# A minibinder across the helices and strands of a helicase associated domain

A valine on one strand of the target offered a binder both a nonpolar side chain to cover and a backbone to hydrogen bond with. The target was a helicase associated domain-containing protein from Streptomycetaceae, possibly a single domain of it, and its partner was an 88-residue minibinder. Every structure and outcome here came from computed predictions, not from measurement.

Target sequence: MAAKQAAEAEPAVSRVNRFAQGLAALAAFVEQHGHPRVPRPHKQPLETVEVGPGGEDVASVSHFALGTWLNNQKSRRAKLTVGQLTQLAEHGVDWA

Starting binder: MLERTLRFYERAFRRIARENPENAEEYARVLEALKSVLRRRDASRARETFRLVVRVLEENRHVLEPSDYGFLMFRARIKFARLIRESQ

Predicted starting complex, target first:
């Protein structure tokens, strides 16, 4: 309940965070594979670390649906900002 | 690859230093530590360096575009994860 309510309480920040997560996952894919040609069904494994409340490090593994995310950005490219398009292009994604 | 990621941090830290010149030497030292730890895969300094990078980004969140802040935070959490795990 609390985690779901926290996600609903930050809709504008959540949209910015979702783009940042997708871009970071794309960056990880490109680092691993050498190219940005992500298959539509690809889910990118991400190991991340956070600083915990006692100063300890907390690691977790998640999977990001990178292929579908990237396809969705292509579909809505007219709504992306110049900055977002530039960030994608810096990682090799250019739909021109 | 790693160098493309480091260029994103260089741009951000230079902007942060420009907006906070009294702390610019500290920010430059943190940026150089970030580059050194990641280039050398220096697990022994990874935890301390990660925390310094996060602190600089959080303290200067308002200087950065929101998507740049989010990207740099997530990239740091990813790039340091294995080194920190291996240092424990």
């Amino acid at each position: 309940m609390a985690a779901k309510q926290a996600a609903e309480a930050e809709p504008a920040v959540s949209r910015v965070n979702r783009f940042a997560q997708g871009l970071a996952a794309l960056a990880a894919f490109v680092e691993q594979h050498g190219h940005p040609r992500v298959p539509r069904p690809h889910k990118q494994p991400l190991e991340t670390v956070e600083v915990g409340p006692g100063g300890e490090d907390v690691a977790s593994v998640s999977h990001f649906a990178l292929g579908t995310w990237l396809n969705n950005q292509k579909s809505r490219r007219a709504k992306l900002t110049v900055g977002q398009l530039t960030q994608l292009a810096e990682h090799g994604v250019d739909w021109a | 690859m790693l160098e493309r990621t480091l260029r994103f941090y260089e741009r951000a830290f230079r902007r942060i230093a420009r907006e906070n010149p009294e702390n610019a030497e500290e920010y430059a030292r943190v940026l150089e530590a970030l580059k050194s730890v990641l280039r050398r895969r220096d697990a022994s300094r990874a935890r301390e360096t990660f925390r310094l990078v996060v602190r600089v980004l959080e303290e200067n969140r308002h200087v950065l575009e929101p998507s740049d802040y989010g990207f740099l935070m997530f990239r740091a959490r990813i790039k340091f994860a294995r080194l920190i795990r291996e240092s424990q």

In the starting model, binder helix 4 ran from the target's helices, around Ala24 and Glu31, to its strands, where that valine, Val49, lay. Binder helix 3 also met the strands, while helix 1 lay near target Glu90 and His91. Each trial made one replacement in the template, meaning the best design up to that point.

## The strand around target Val49

Trial 1 changed binder Phe50 to Leu, and the variant's predicted binding roughly paralleled that of the template. From helix 3, the phenylalanine had rested on target Val49 and Val51. Leucine retained only Val51, while binder Ser67 gained contact with target Phe19. A smaller hydrophobic side chain apparently could serve here, but it offered no advantage, and Phe50 stayed.

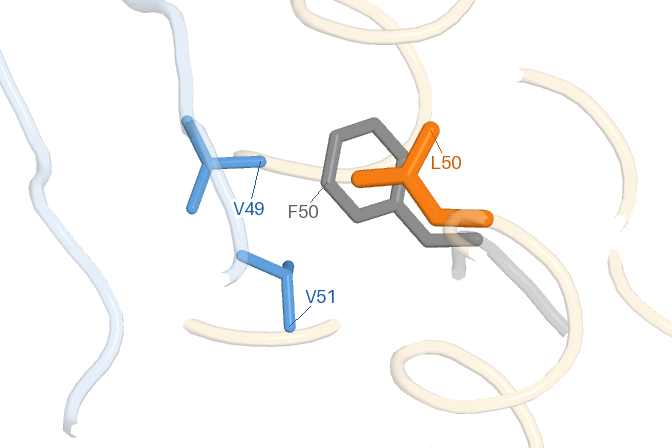
Binder Phe50 to Leu, with the old side chain in gray, the new one in orange, and target Val49 and Val51 in blue. These views use one predicted model apiece and draw its polar contacts as dashes; the text follows the consensus of the predictions, so the two can differ.

In trial 2, Arg77 to Pro yielded a binder predicted to be far looser. This helix 4 arginine had lain against target Thr48 and Val49, formed a backbone-to-backbone hydrogen bond with Val49, and made a salt bridge to Glu50. The proline variant could not be placed reliably on the target. Proline lacks arginine's reach and charge and tends to distort helices, any of which might have contributed.

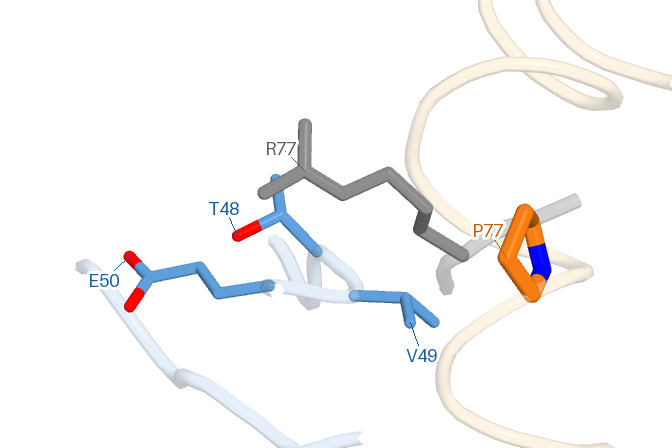
Binder Arg77 to Pro, with target Thr48, Val49 and Glu50.

Trial 3 concerned binder Phe80 to Val, which hurt predicted binding. The helix 4 phenylalanine had only grazed target Val49, yet the variant had no dependable bound model. So slight a contact did not explain the loss. The ring may have supported the binder's own fold, or the beta-branched valine may have suited the helix poorly.

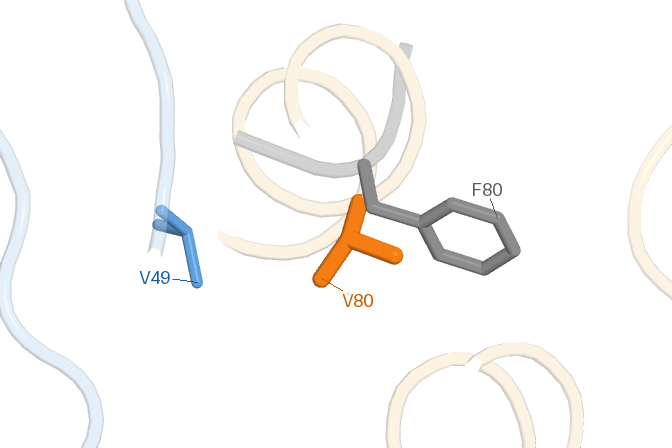
Binder Phe80 to Val, beside target Val49.

## Along binder helix 4 and beside helix 1

For modelled binding, binder Pro66 to Met in trial 4 was essentially inconsequential. Both side chains, at the beginning of helix 4, lay against target Val16. The longer methionine found no additional partner, suggesting that either nonpolar residue could supply this contact. The starting design remained the template.

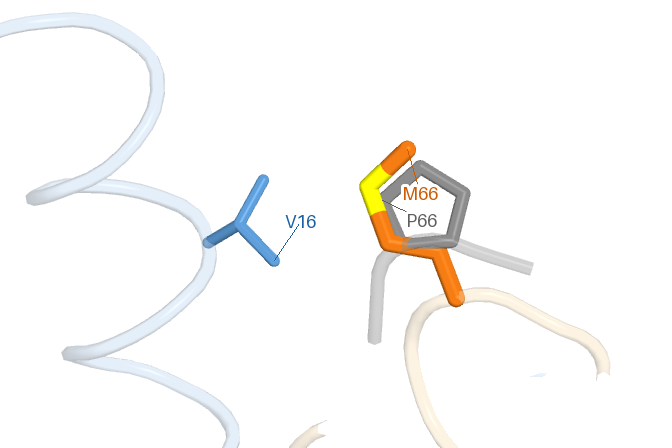
Binder Pro66 to Met, beside target Val16.

With binder Arg75 to Tyr in trial 5, predicted binding improved greatly. The helix 4 arginine had contacted target Ala27 and formed a salt bridge with Glu31, whereas tyrosine only brushed Ala24 and Glu31. Elsewhere, binder Met1 gained contact with target His91, binder Phe8 drew away from target Glu90 and His91, and binder Arg11 lost its salt bridge to Glu90.

These contacts did not account for so large a gain. One possibility was that a flat, uncharged ring suited the target's alanine-rich helical face better than a flexible, charged chain. Tyr75 was carried forward in the new template.

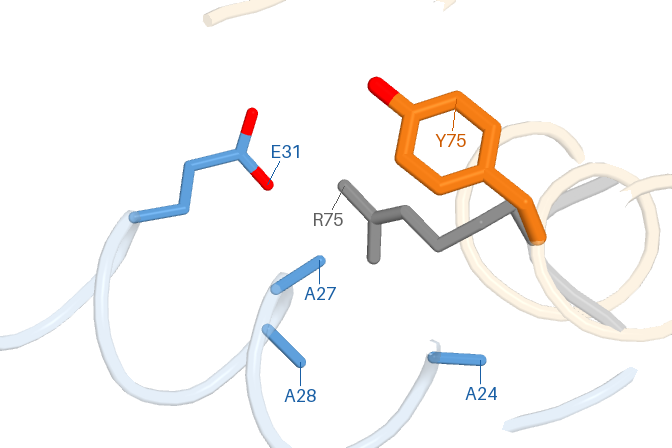
Binder Arg75 to Tyr, with target Ala24, Ala27, Ala28 and Glu31.

In trial 6, the binder's Arg77 to Leu variant fell far short of the template in predicted binding. Arginine had contacted target Thr48, bonded to the Val49 backbone and paired with Glu50, but with leucine no trustworthy arrangement emerged. Because leucine is comfortable in helices, helix disruption alone seemed unlikely to explain both this result and that of proline. Loss of the long, positive side chain was common to the two.

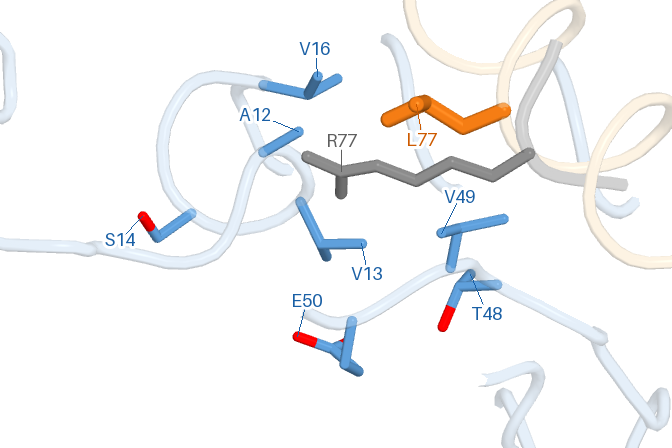
Binder Arg77 to Leu, with target residues including Val13, Thr48, Val49 and Glu50.

Phe8 to Tyr, applied to binder helix 1 in trial 7, yielded a design predicted to be about equivalent to the template. The phenylalanine had only skimmed target Gln87, whereas tyrosine settled against it and formed a hydrogen bond. Binder Tyr75 also gained contact with target Ala27, and binder Met1 lost contact with target Val30. The new bond may merely have replaced one to water, and Phe8 was retained.

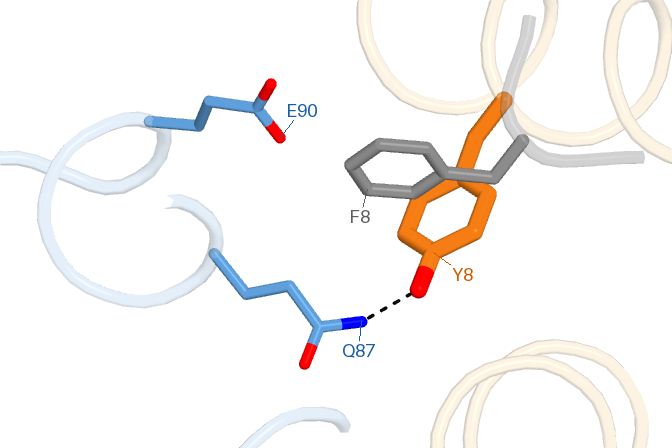
Binder Phe8 to Tyr, with target Gln87 and Glu90.

## The target helix from Phe19 to Glu31

Trial 8 turned to binder Ile78 to Phe, which severely hurt predicted binding. The helix 4 isoleucine had sat against target Ala24, and the variant could not be positioned with confidence. Alanine lets a neighboring helix approach closely, so the larger, rigid ring probably lacked room despite being hydrophobic too.

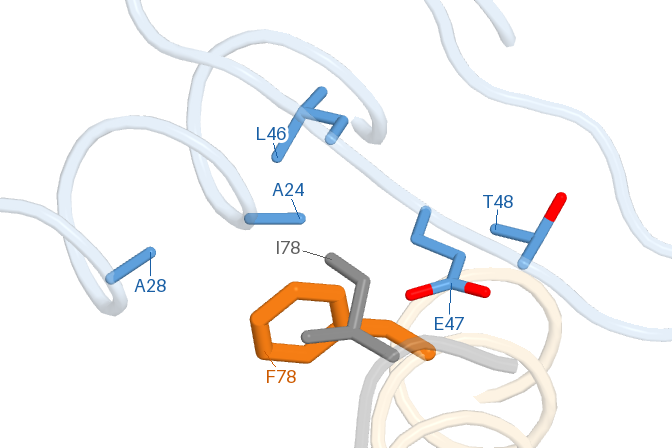
Binder Ile78 to Phe, with target Ala24, Ala28, Leu46, Glu47 and Thr48.

For computed binding, binder Lys79 to Ile in trial 9 made little difference. The helix 4 lysine had formed a salt bridge with target Glu31, while isoleucine kept no lasting contact. Binder Phe8 regained target Glu90 and His91, and binder Arg11 recovered its bridge to Glu90. Meanwhile, binder Met1 left target Val30 and His91, and binder Arg47 lost its packing against target Asp57. Either these shifts balanced or the lysine's bridge was worth little. The template was unchanged.

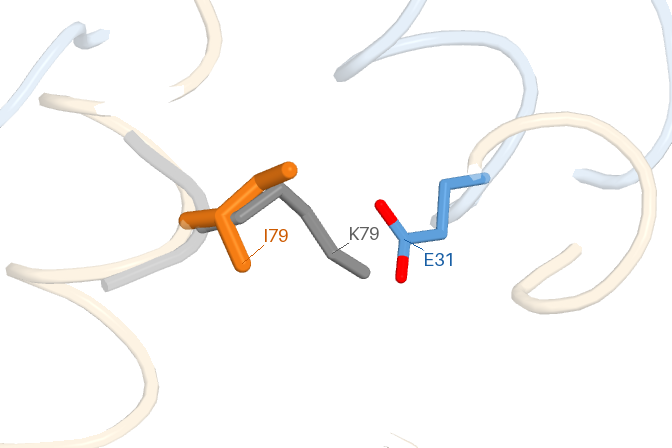
Binder Lys79 to Ile, beside target Glu31.

When trial 10 changed binder Ser67 to Thr, predicted binding improved. Near the beginning of helix 4, serine had made only glancing contact with target Ala20, whereas threonine rested against Phe19. Binder Tyr75 also gained contact with target Ala27, and binder Met1 lost target Val30. Threonine keeps the hydroxyl and adds a methyl group, which plausibly gave the aromatic ring more nonpolar surface to meet. Thr67 joined Tyr75 in the template.

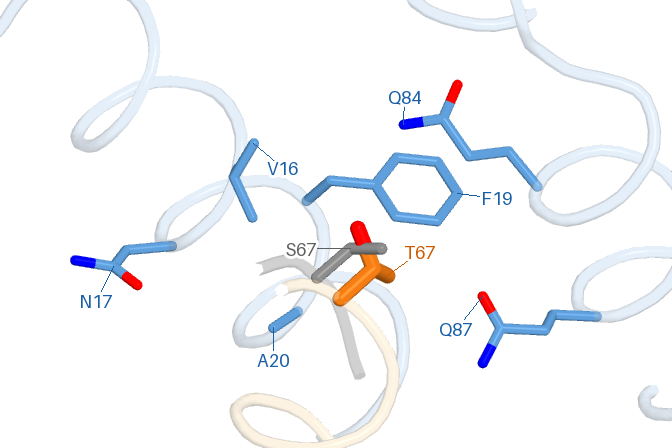
Binder Ser67 to Thr, with target residues including Phe19, Ala20 and Gln87.

## The target strands and the binder's amino-terminal region

In trial 11, the binder's Ala81 to Ile variant greatly underperformed the template in modelled binding. The helix 4 alanine had fitted against target Glu47, Thr48 and Val49, and isoleucine kept these neighbors while adding Ala59. Binder Phe74 exchanged target Ala20 for Ala24 and Thr48, and binder Arg77 gained a hydrogen bond to the target Val49 backbone. However, binder Arg4 lost its bond to the target Glu90 backbone, and binder Arg51 lost its packing on target Val51.

Such widespread changes suggested that the bulkier side chain had shifted the binder on its site. Added contacts did not amount to a better fit, and Ala81 stayed.

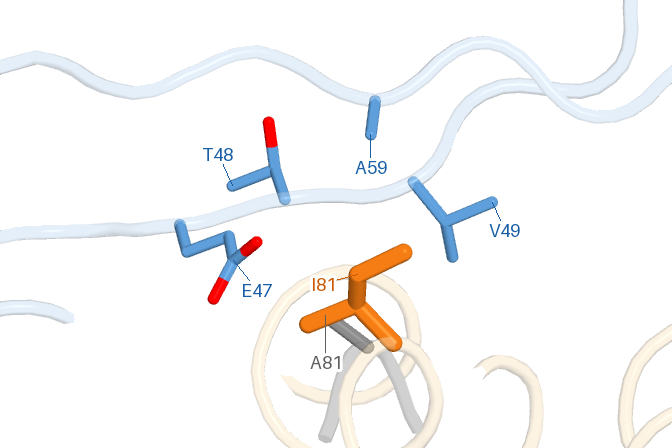
Binder Ala81 to Ile, with target Glu47, Thr48, Val49 and Ala59.

Arg4 to Lys, applied to binder helix 1 in trial 12, gave about the same expected affinity as the template. Arginine had leaned on target Glu90 and hydrogen bonded to its backbone, but lysine scarcely reached that residue. Binder Met1 gained contacts with target Val30 and Glu31. The bond therefore seemed dispensable or easily offset, though the replacement was not carried forward.

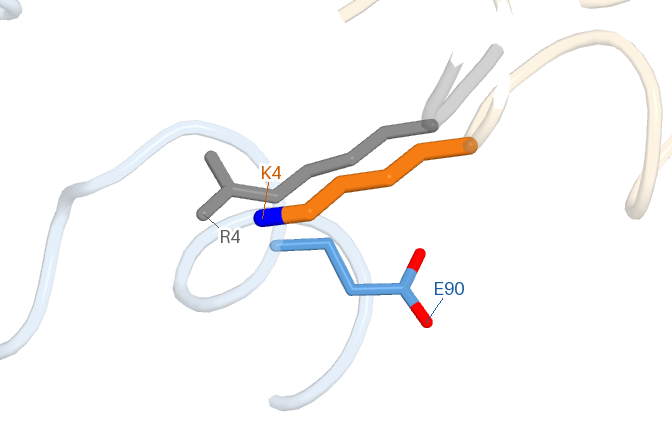
Binder Arg4 to Lys, beside target Glu90.

Trial 13 brought binder Phe50 to Ile, which hurt predicted binding badly. Phenylalanine had covered target Val49, Glu50 and Val51, while isoleucine held no persistent contact. Gains elsewhere did not compensate: binder Phe80 met target Val49, and binder Met1 and Arg82 met target Glu31, the latter through a salt bridge. Leucine, the same size as isoleucine, had been tolerated in an earlier template, so shape was the likelier cause. Branching next to the backbone may have kept isoleucine from reaching target Val51.

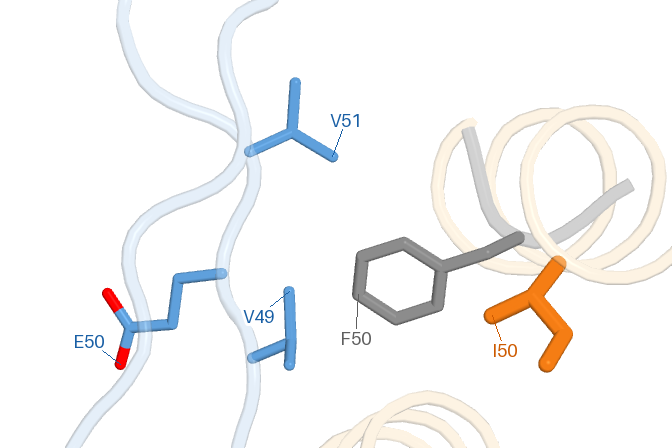
Binder Phe50 to Ile, with target Val49, Glu50 and Val51.

For predicted binding, binder Met1 to Ser in trial 14 was beneficial. In this template the methionine, on the terminal loop, had no stable partner, and serine only lightly touched target Val30 and Glu31. The contacts left the gain unexplained, although a small polar residue may have suited an exposed chain end better than a long hydrophobic one. Ser1 entered the template.

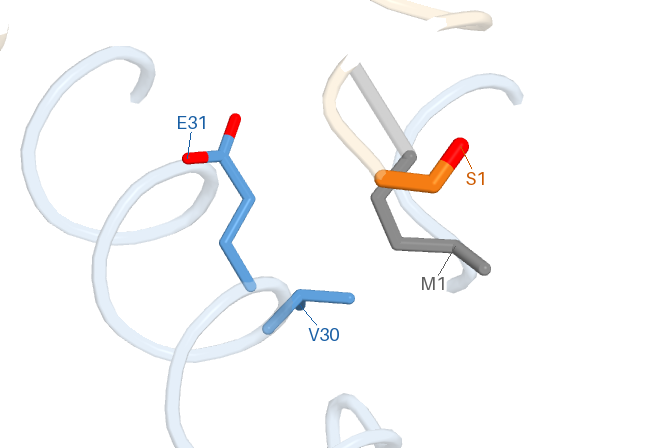
Binder Met1 to Ser, with target Val30 and Glu31.

With binder Arg77 to Tyr in trial 15, predicted binding suffered greatly. Tyrosine preserved the packing and backbone hydrogen bond with target Val49 and reached Val13, but gave up Thr48 and Glu50, including the salt bridge. Binder Arg47 gained a hydrogen bond to the target Asp57 backbone, while binder Arg51 lost target Val51. Together with proline and leucine, this result suggested that the backbone bond was insufficient without arginine's charge and reach.

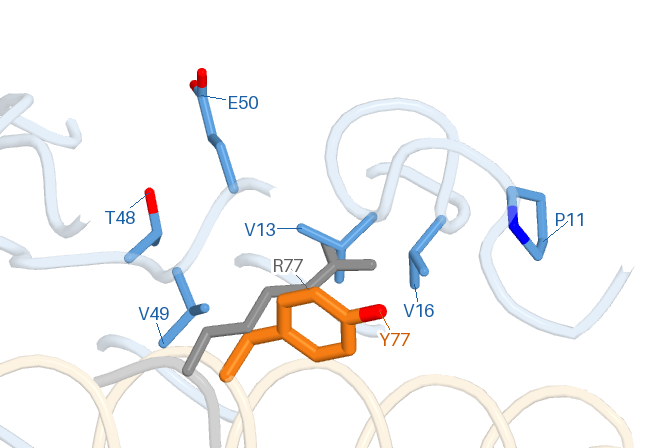
Binder Arg77 to Tyr, with target residues including Val13, Thr48, Val49 and Glu50.

In trial 16, the binder's Phe8 to Ser variant roughly matched the template in computed binding. The ring had lain across target Glu90 and His91, whereas serine made only marginal contact with Glu90. Since both tyrosine and serine were tolerated, this helix 1 position probably contributed little. The template kept Phe8.

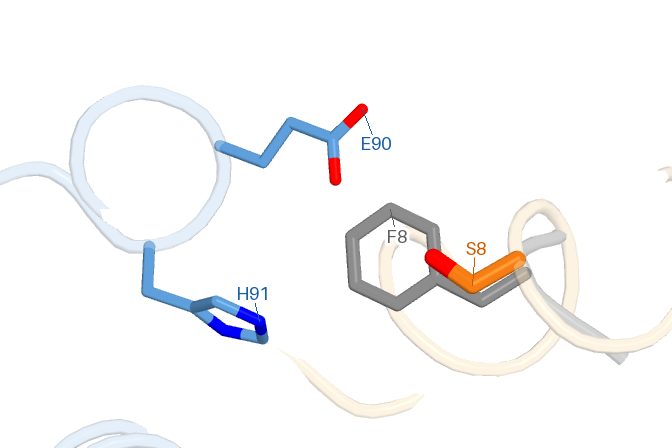
Binder Phe8 to Ser, with target Glu90 and His91.

## The interface as a whole

The best design combined Arg75 to Tyr, Ser67 to Thr and Met1 to Ser. It ranked far above the starting binder in predicted binding, and its interface was modelled with confidence.

Final binder: SLERTLRFYERAFRRIARENPENAEEYARVLEALKSVLRRRDASRARETFRLVVRVLEENRHVLEPTDYGFLMFYARIKFARLIRESQ

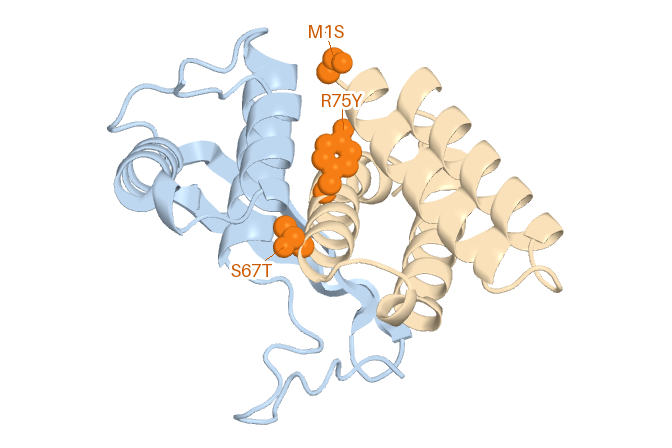
The final complex, with the target in pale blue, the binder in pale orange, and the side chains of binder Ser1, Thr67 and Tyr75 as orange spheres.

Against the target's helices, the predictions favored tyrosine at binder position 75, which in the final model lay on target Ala27 and Glu31 and hydrogen bonded to the latter. They also favored threonine at binder position 67, against target Phe19 and Gln87, and isoleucine at 78, against target Ala24 and Leu46. Serine was preferred to methionine at the binder's amino terminus.

Along the strands, they favored arginine at binder position 77 to pair with target Glu50, a small alanine at 81, and phenylalanine or leucine at 50 to reach target Val51. Binder Phe71 on the target's helices, and binder Arg47 and Arg51 at target Asp57, also formed part of the interface but were never varied. Binder positions 4, 8, 66 and 79 tolerated the replacements tried.

The changes to avoid in the binder, according to the predictions, were removal of Arg77, added bulk at 78 or 81, and a beta-branched residue in place of phenylalanine at 50 or 80.